A protein surface that mixes exposed hydrocarbon with charged side chains poses a chemical problem: a binder must cover the greasy parts without leaving polar groups stranded from water. The site considered here, on the bacterial protein ApaG, is such a surface, with aromatic and aliphatic residues on its strands and arginines and glutamates around them.

The target sequence is: MTQLDEIRSDVTTENIRVHSESFYISERSTPMRGLFFFGYRITVTNEGDQAARLLRRHWMISDILGHQEEVKGEGVVGEQPRILPGESYEYTSFCPLPTYRGTMVGTYTMAHDDGTEFEVAIGPFLLFVQQVLN

The starting minibinder, 83 residues long, is: GPNEIVRKFFKKLLREAEEKGIKDKEKAKELLKERGEEFLKEVEEKIEDPYDREAIENLFEPFGDHFIKRVSNGNYDSKSIFI

Here is the predicted structure of the unmutated complex.
Amino acid sequence: MTQLDEIRSDVTTENIRVHSESFYISERSTPMRGLFFFGYRITVTNEGDQAARLLRRHWMISDILGHQEEVKGEGVVGEQPRILPGESYEYTSFCPLPTYRGTMVGTYTMAHDDGTEFEVAIGPFLLFVQQVLN
Amino acid sequence: GPNEIVRKFFKKLLREAEEKGIKDKEKAKELLKERGEEFLKEVEEKIEDPYDREAIENLFEPFGDHFIKRVSNGNYDSKSIFI
Repeated sequence: MTQLDEIRSDVTTENIRVHSESFYISERSTPMRGLFFFGYRITVTNEGDQAARLLRRHWMISDILGHQEEVKGEGVVGEQPRILPGESYEYTSFCPLPTYRGTMVGTYTMAHDDGTEFEVAIGPFLLFVQQVLN
Repeated sequence: GPNEIVRKFFKKLLREAEEKGIKDKEKAKELLKERGEEFLKEVEEKIEDPYDREAIENLFEPFGDHFIKRVSNGNYDSKSIFI
């Protein structure tokens, strides 16, 4: 399955698995004014043997008009979760776009209890208004 | 556009919450209600295009939810609004 789930990404870096899935939120969107409201769900799973705290996020967001937005911030959804071995942390957030299609890709900066910092990939995933039956 | 207008409002609101030392969920809700009513009234008066007004209103609630959650956790970072 190489291209079947373009709205999903699942990448493991340094034993931290990041699963991402996007979805279109039509009731919050105003396509006539170029507002396409997307949600995305991220699941971060610690497959290693040491606790890891999610310190910072770094997103690169692109649309089909060639606009790019870079987002850097502390934590996710107001938290810096400490994820234990075998544990998962899941959150949902949103990304408004001016086009019906775009991409998100990025990294998290994680830290072990000893203060060692490392980066984890958030693989690229589509934000896409799927054609629905009429 | 509507996204920039709403983001600018919430960046300003985060700075106000920080200046006032608001870390309580109910106080965050009160500030959002008070400033939000002023903002949405201004949108109604100054934004002529009904689709632009609708877009602003559709963004307002989810941005407001994130504002309350962030302020309740003492997070006032206004550089990266809500993504």

Every structure here is predicted, and every verdict on binding is computed from those models rather than measured.

At the start, the binder's third helix lies across target residues R28, L35, F37 and F94, while its C-terminal tail reaches target R57 and V71. Each step makes a change to the best design so far, the incumbent, and only an improvement is carried forward.

What happens with I81D, at a tail position with no consistent target contact? Predicted binding is about the same. The backbone of D81 hydrogen-bonds to target R57 and the residue touches V71, but its charge sits near target E69 and neighbouring tail residues lose contacts, so gains and losses may cancel.

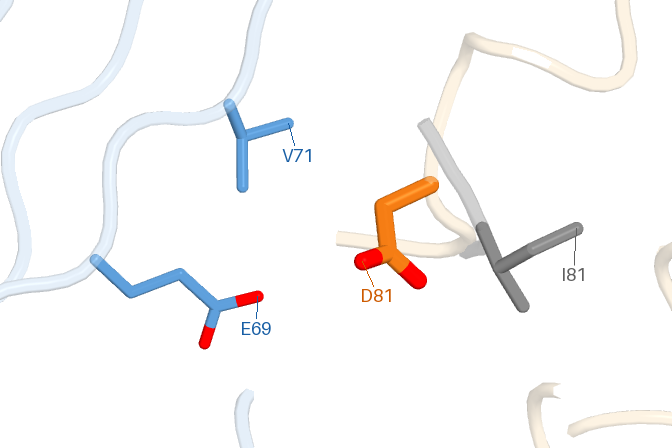
I81D beside target E69 and V71, with the old side chain gray, the new one orange and target residues blue. The close-ups each come from a single predicted structure, whose polar contacts are dashed; the description keeps to bonds found in a majority of the models.

Binder H66, in helix 3, rests against target S93 and F94, so how does H66F fare? It is predicted to bind worse. The model cannot place this variant reliably, leaving no contacts to explain why.

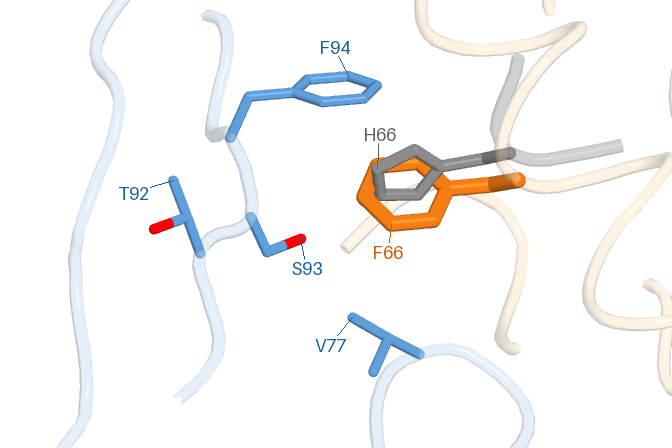
H66F with target V77, T92, S93 and F94.

What about F82N, replacing a tail ring that also leans on target F94? Computed binding goes down. No dependable pose emerges, so the loss of aromatic packing is only a plausible cause.

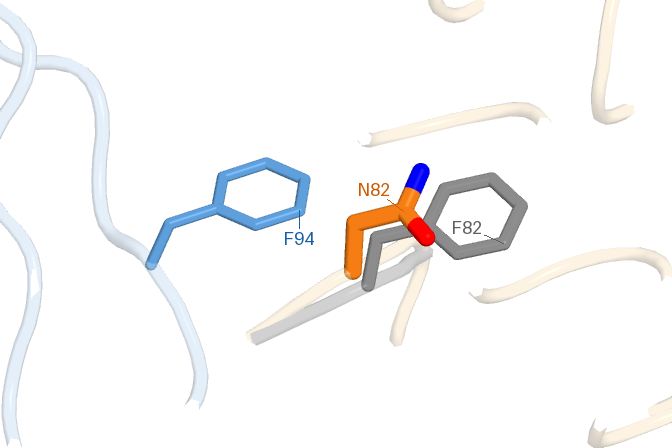
F82N with target F94.

Does E54Y matter, where a helix 3 glutamate just grazes target T30? Expected affinity hardly moves. The tyrosine finds no lasting partner, suggesting that this position is peripheral.

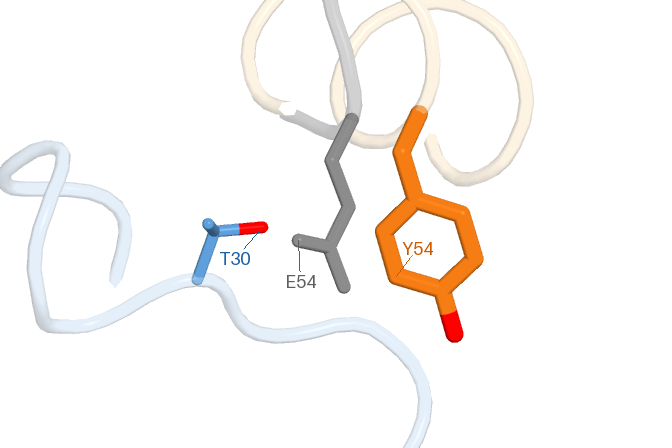
E54Y with target T30.

Binder N58, a turn further along, lies against target R28; what does N58I do? It is expected to reduce affinity. The complex is too uncertain to inspect, though a branched, nonpolar side chain may be a poor substitute for the amide.

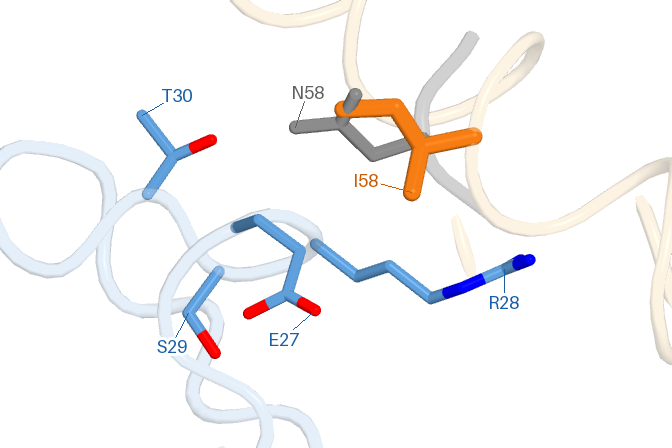
N58I with target E27, R28, S29 and T30.

What follows when F63Y adds a hydroxyl to a helix 3 ring touching target F94? Predicted binding is stronger, and this becomes the incumbent. Y63 still meets F94, and binder N58 gains a hydrogen bond to the target R28 backbone, while binder E61, S80 and F82 each give up a contact. The hydroxyl has no evident partner, so the benefit may come from a shift in seating.

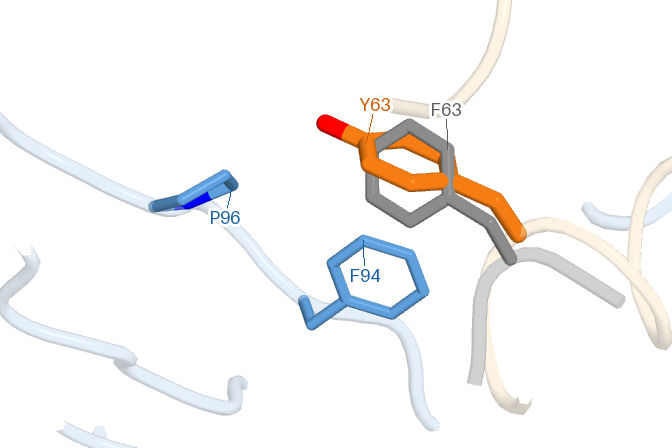
F63Y with target F94 and P96.

In helix 1, N3 only brushes target P96; how does N3H compare? The change is predicted to diminish binding. Histidine does settle against P96, so the contacts alone do not explain the loss.

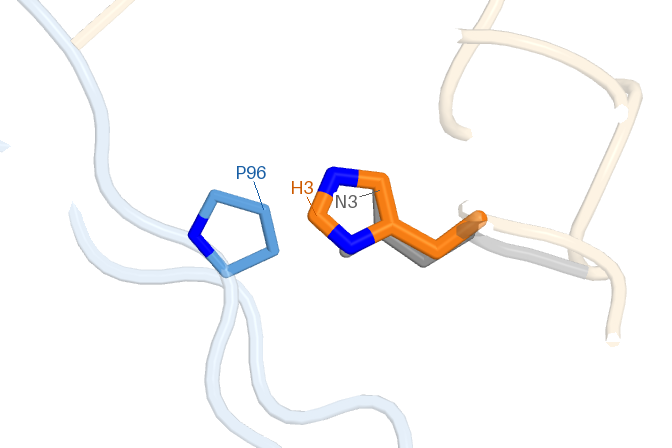
N3H with target P96.

With binder N58 now both touching and hydrogen-bonding to target R28, what comes of N58F? Computed binding falls steeply. There is no trustworthy pose, but a phenyl ring cannot supply an amide's hydrogen bonds and may be too bulky here.

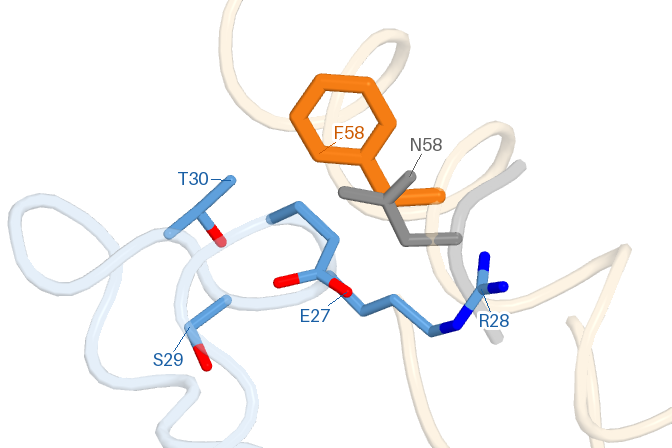
N58F with target E27, R28, S29 and T30.

What if N3L replaces the asparagine at the fringe of target P96? This design is predicted to bind better and takes over as incumbent. L3 sits against P96, and binder E61, H66 and N73 gain packing, although N58 loses its recently gained hydrogen bond and L59 leaves target P96. Since histidine also reaches this proline, leucine's advantage probably lies in its nonpolar character or its shape.

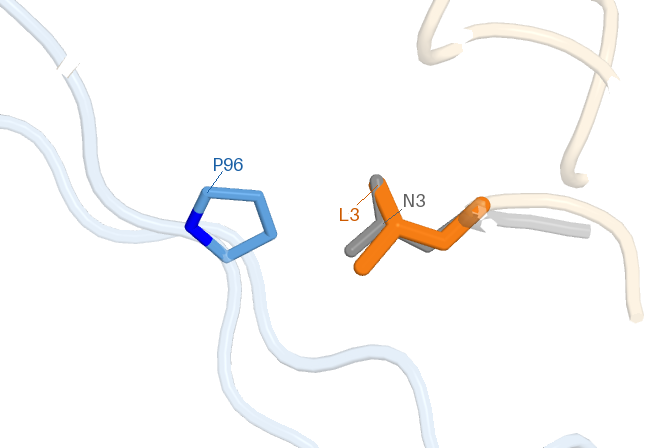
N3L with target P96.

With Y63 and L3 in place, and H66 still against target S93 and F94, how does H66F do? Predicted binding is far weaker. The ring keeps both neighbours and adds target V77, while binder K69 gains a salt bridge to target E79. These extra contacts do not account for the drop; perhaps the spot beside serine needs histidine's polar nitrogens.

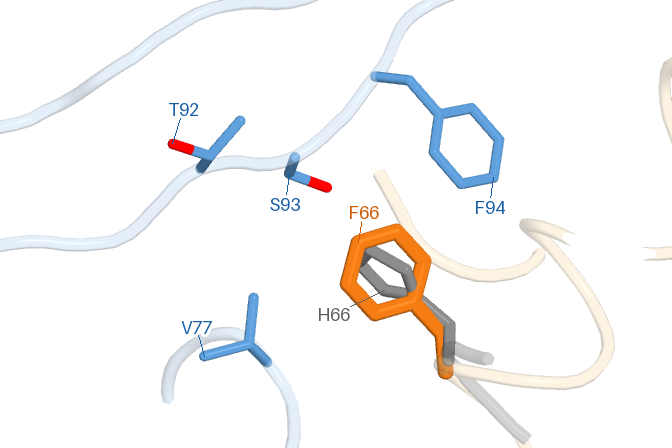
H66F among target V77, T92, S93 and F94.

Binder R70, in helix 3, sits close to target R57; what is the effect of R70Y? It is predicted to boost binding greatly, and the incumbent now includes it. Y70 covers target loop residues V77 and G78. Elsewhere, binder H66 trades packing for a hydrogen bond with target S93, L3 reaches target L35 and N75 reaches G78, while binder R7 loses its salt bridge to target E69. The likely gain is twofold: repulsion between arginines disappears, and a flat ring finds a surface to lie on.

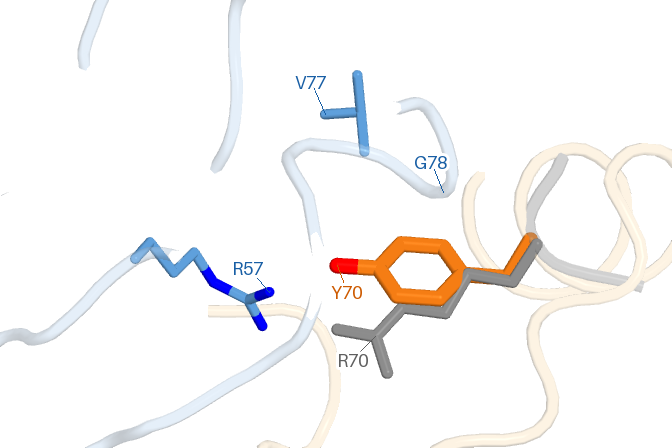
R70Y with target R57, V77 and G78.

In this incumbent, N58 holds target R28 through packing and a backbone hydrogen bond, so what does N58F bring? Expected affinity is reduced. F58 keeps both interactions, and binder Y70 gains a hydrogen bond to target R57, but L3 leaves target L35. The larger ring may nudge the binder out of position.

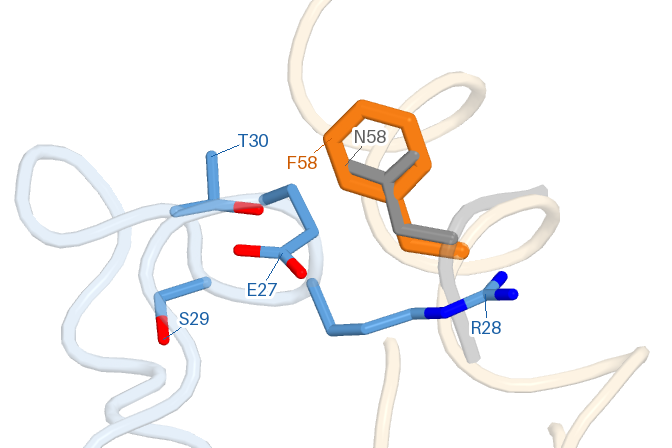
N58F beside target E27, R28, S29 and T30.

Y51, early in helix 3, lies along target R33; how does Y51E turn out? Computed binding is essentially unchanged. Glutamate touches R33 without forming a salt bridge, perhaps because binder D49 and D52 already pair with that arginine.

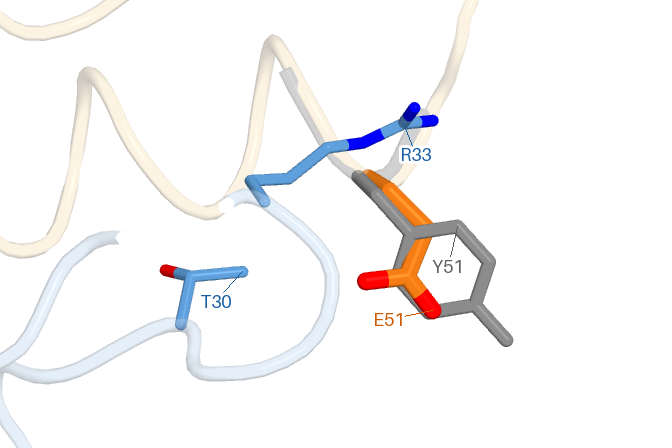
Y51E with target T30 and R33.

What does N58D do, keeping the shape but charging the residue that meets target R28? The variant is predicted to bind worse. Its packing and backbone hydrogen bond persist, and no salt bridge appears. The carboxylate may pay for shedding water, or be repelled by nearby target E27.

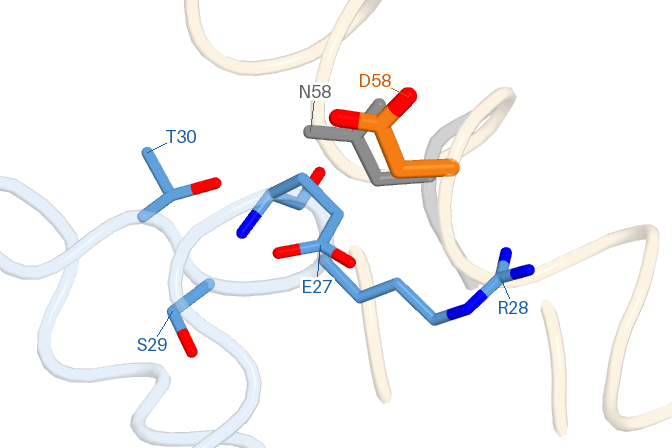
N58D with target E27, R28, S29 and T30.

Binder P62 nestles among target R28, F37 and F94, so what results from P62L in mid-helix? Computed binding drops sharply. Leucine touches the same residues, but binder Y51, A55 and N58 lose their packing against target R33, T30 and R28, respectively. Proline's compactness, or the bend it favors, probably lets the start of the helix follow the target's surface.

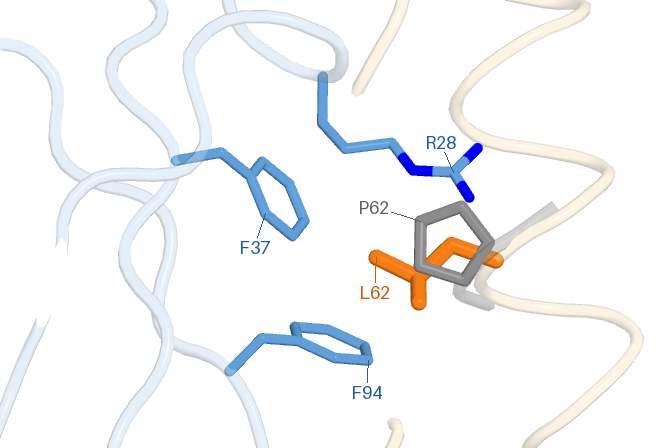
P62L with target R28, F37 and F94.

Next door, E61 touches target R28 and forms a salt bridge with it; where does E61Q lead? Predicted binding stays level. Glutamine keeps the packing without the bridge, which suggests that this charge pair contributes little on balance.

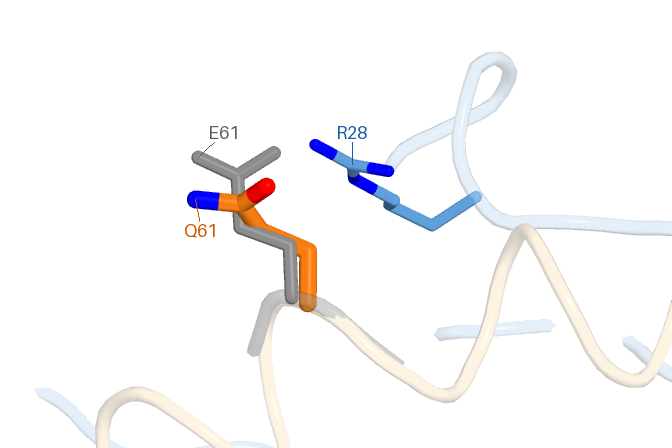
E61Q with target R28.

How does the design respond to A55L, enlarging a helix 3 residue set against target T30? It is expected to lose affinity. L55 reaches target R28 as well as T30, but binder N58 and E61 no longer pack against that arginine. The leucine seems to crowd out its neighbours.

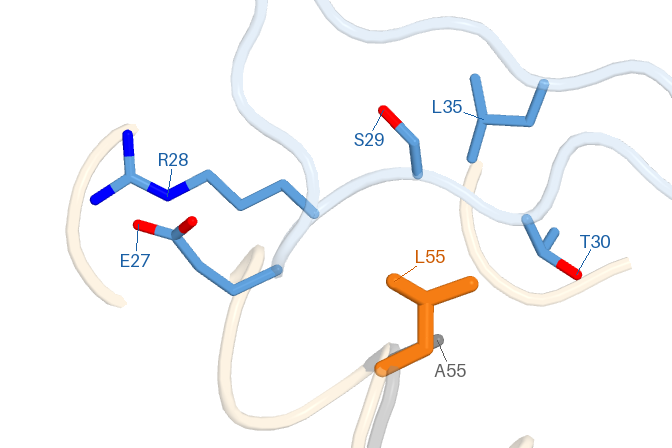
A55L, with the old binder laid onto the new pose, near target E27, R28, S29, T30 and L35.

What comes of E18K, reversing a helix 1 charge that has no regular target partner? Computed binding is much as before. Lysine finds no partner either, as one would expect away from the interface.

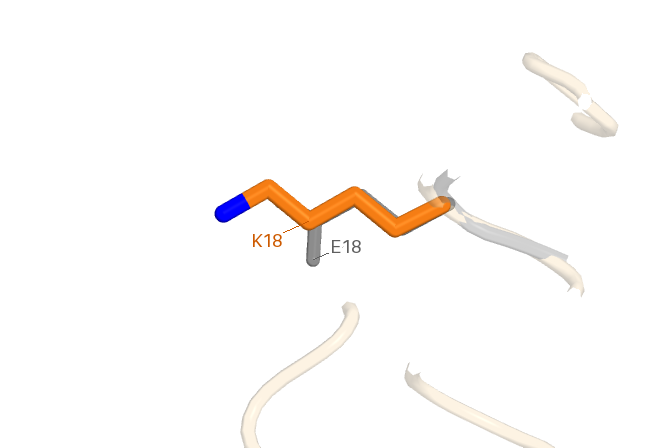
E18K, with no target residue close enough to be drawn.

The best design overall carries F63Y, N3L and R70Y. It is predicted to bind far better than the start, and its interface is modelled with confidence.

Its sequence is: GPLEIVRKFFKKLLREAEEKGIKDKEKAKELLKERGEEFLKEVEEKIEDPYDREAIENLFEPYGDHFIKYVSNGNYDSKSIFI

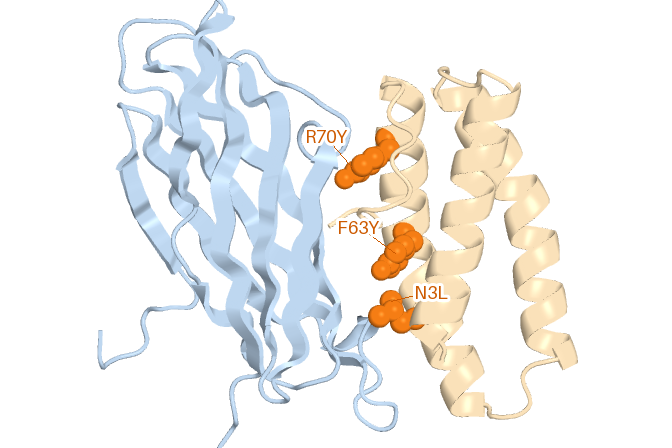
The final complex, with the target pale blue, the binder pale orange and side chains that differ from the start as orange spheres.

Against ApaG, the predictions favor a helix that covers target L35, F37 and F94 with binder L59, a compact P62 and a tyrosine at 63. Around that core, they favor an aliphatic residue at binder position 3 for target L35 and P96, histidine at 66 for target S93 and F94, and an uncharged aromatic at 70 for target V77 and G78. In the tail, F82 is worth keeping against target F94, while I83 meets target I61 and V71.

Near target R28 and T30, the models prefer small, neutral binder residues, alanine at 55 and asparagine at 58, with D49 and D52 pairing with target R33 beyond them. Binder positions 18, 51, 54, 61 and 81 tolerate the changes tried. The predictions argue against extra bulk at 55, 58 or 62, an acid at 58, histidine at 3, phenylalanine at 66 and a positive charge at 70 beside target R57. Some of those changes add contacts yet weaken computed binding, so each new contact should be weighed against its chemistry and what it displaces.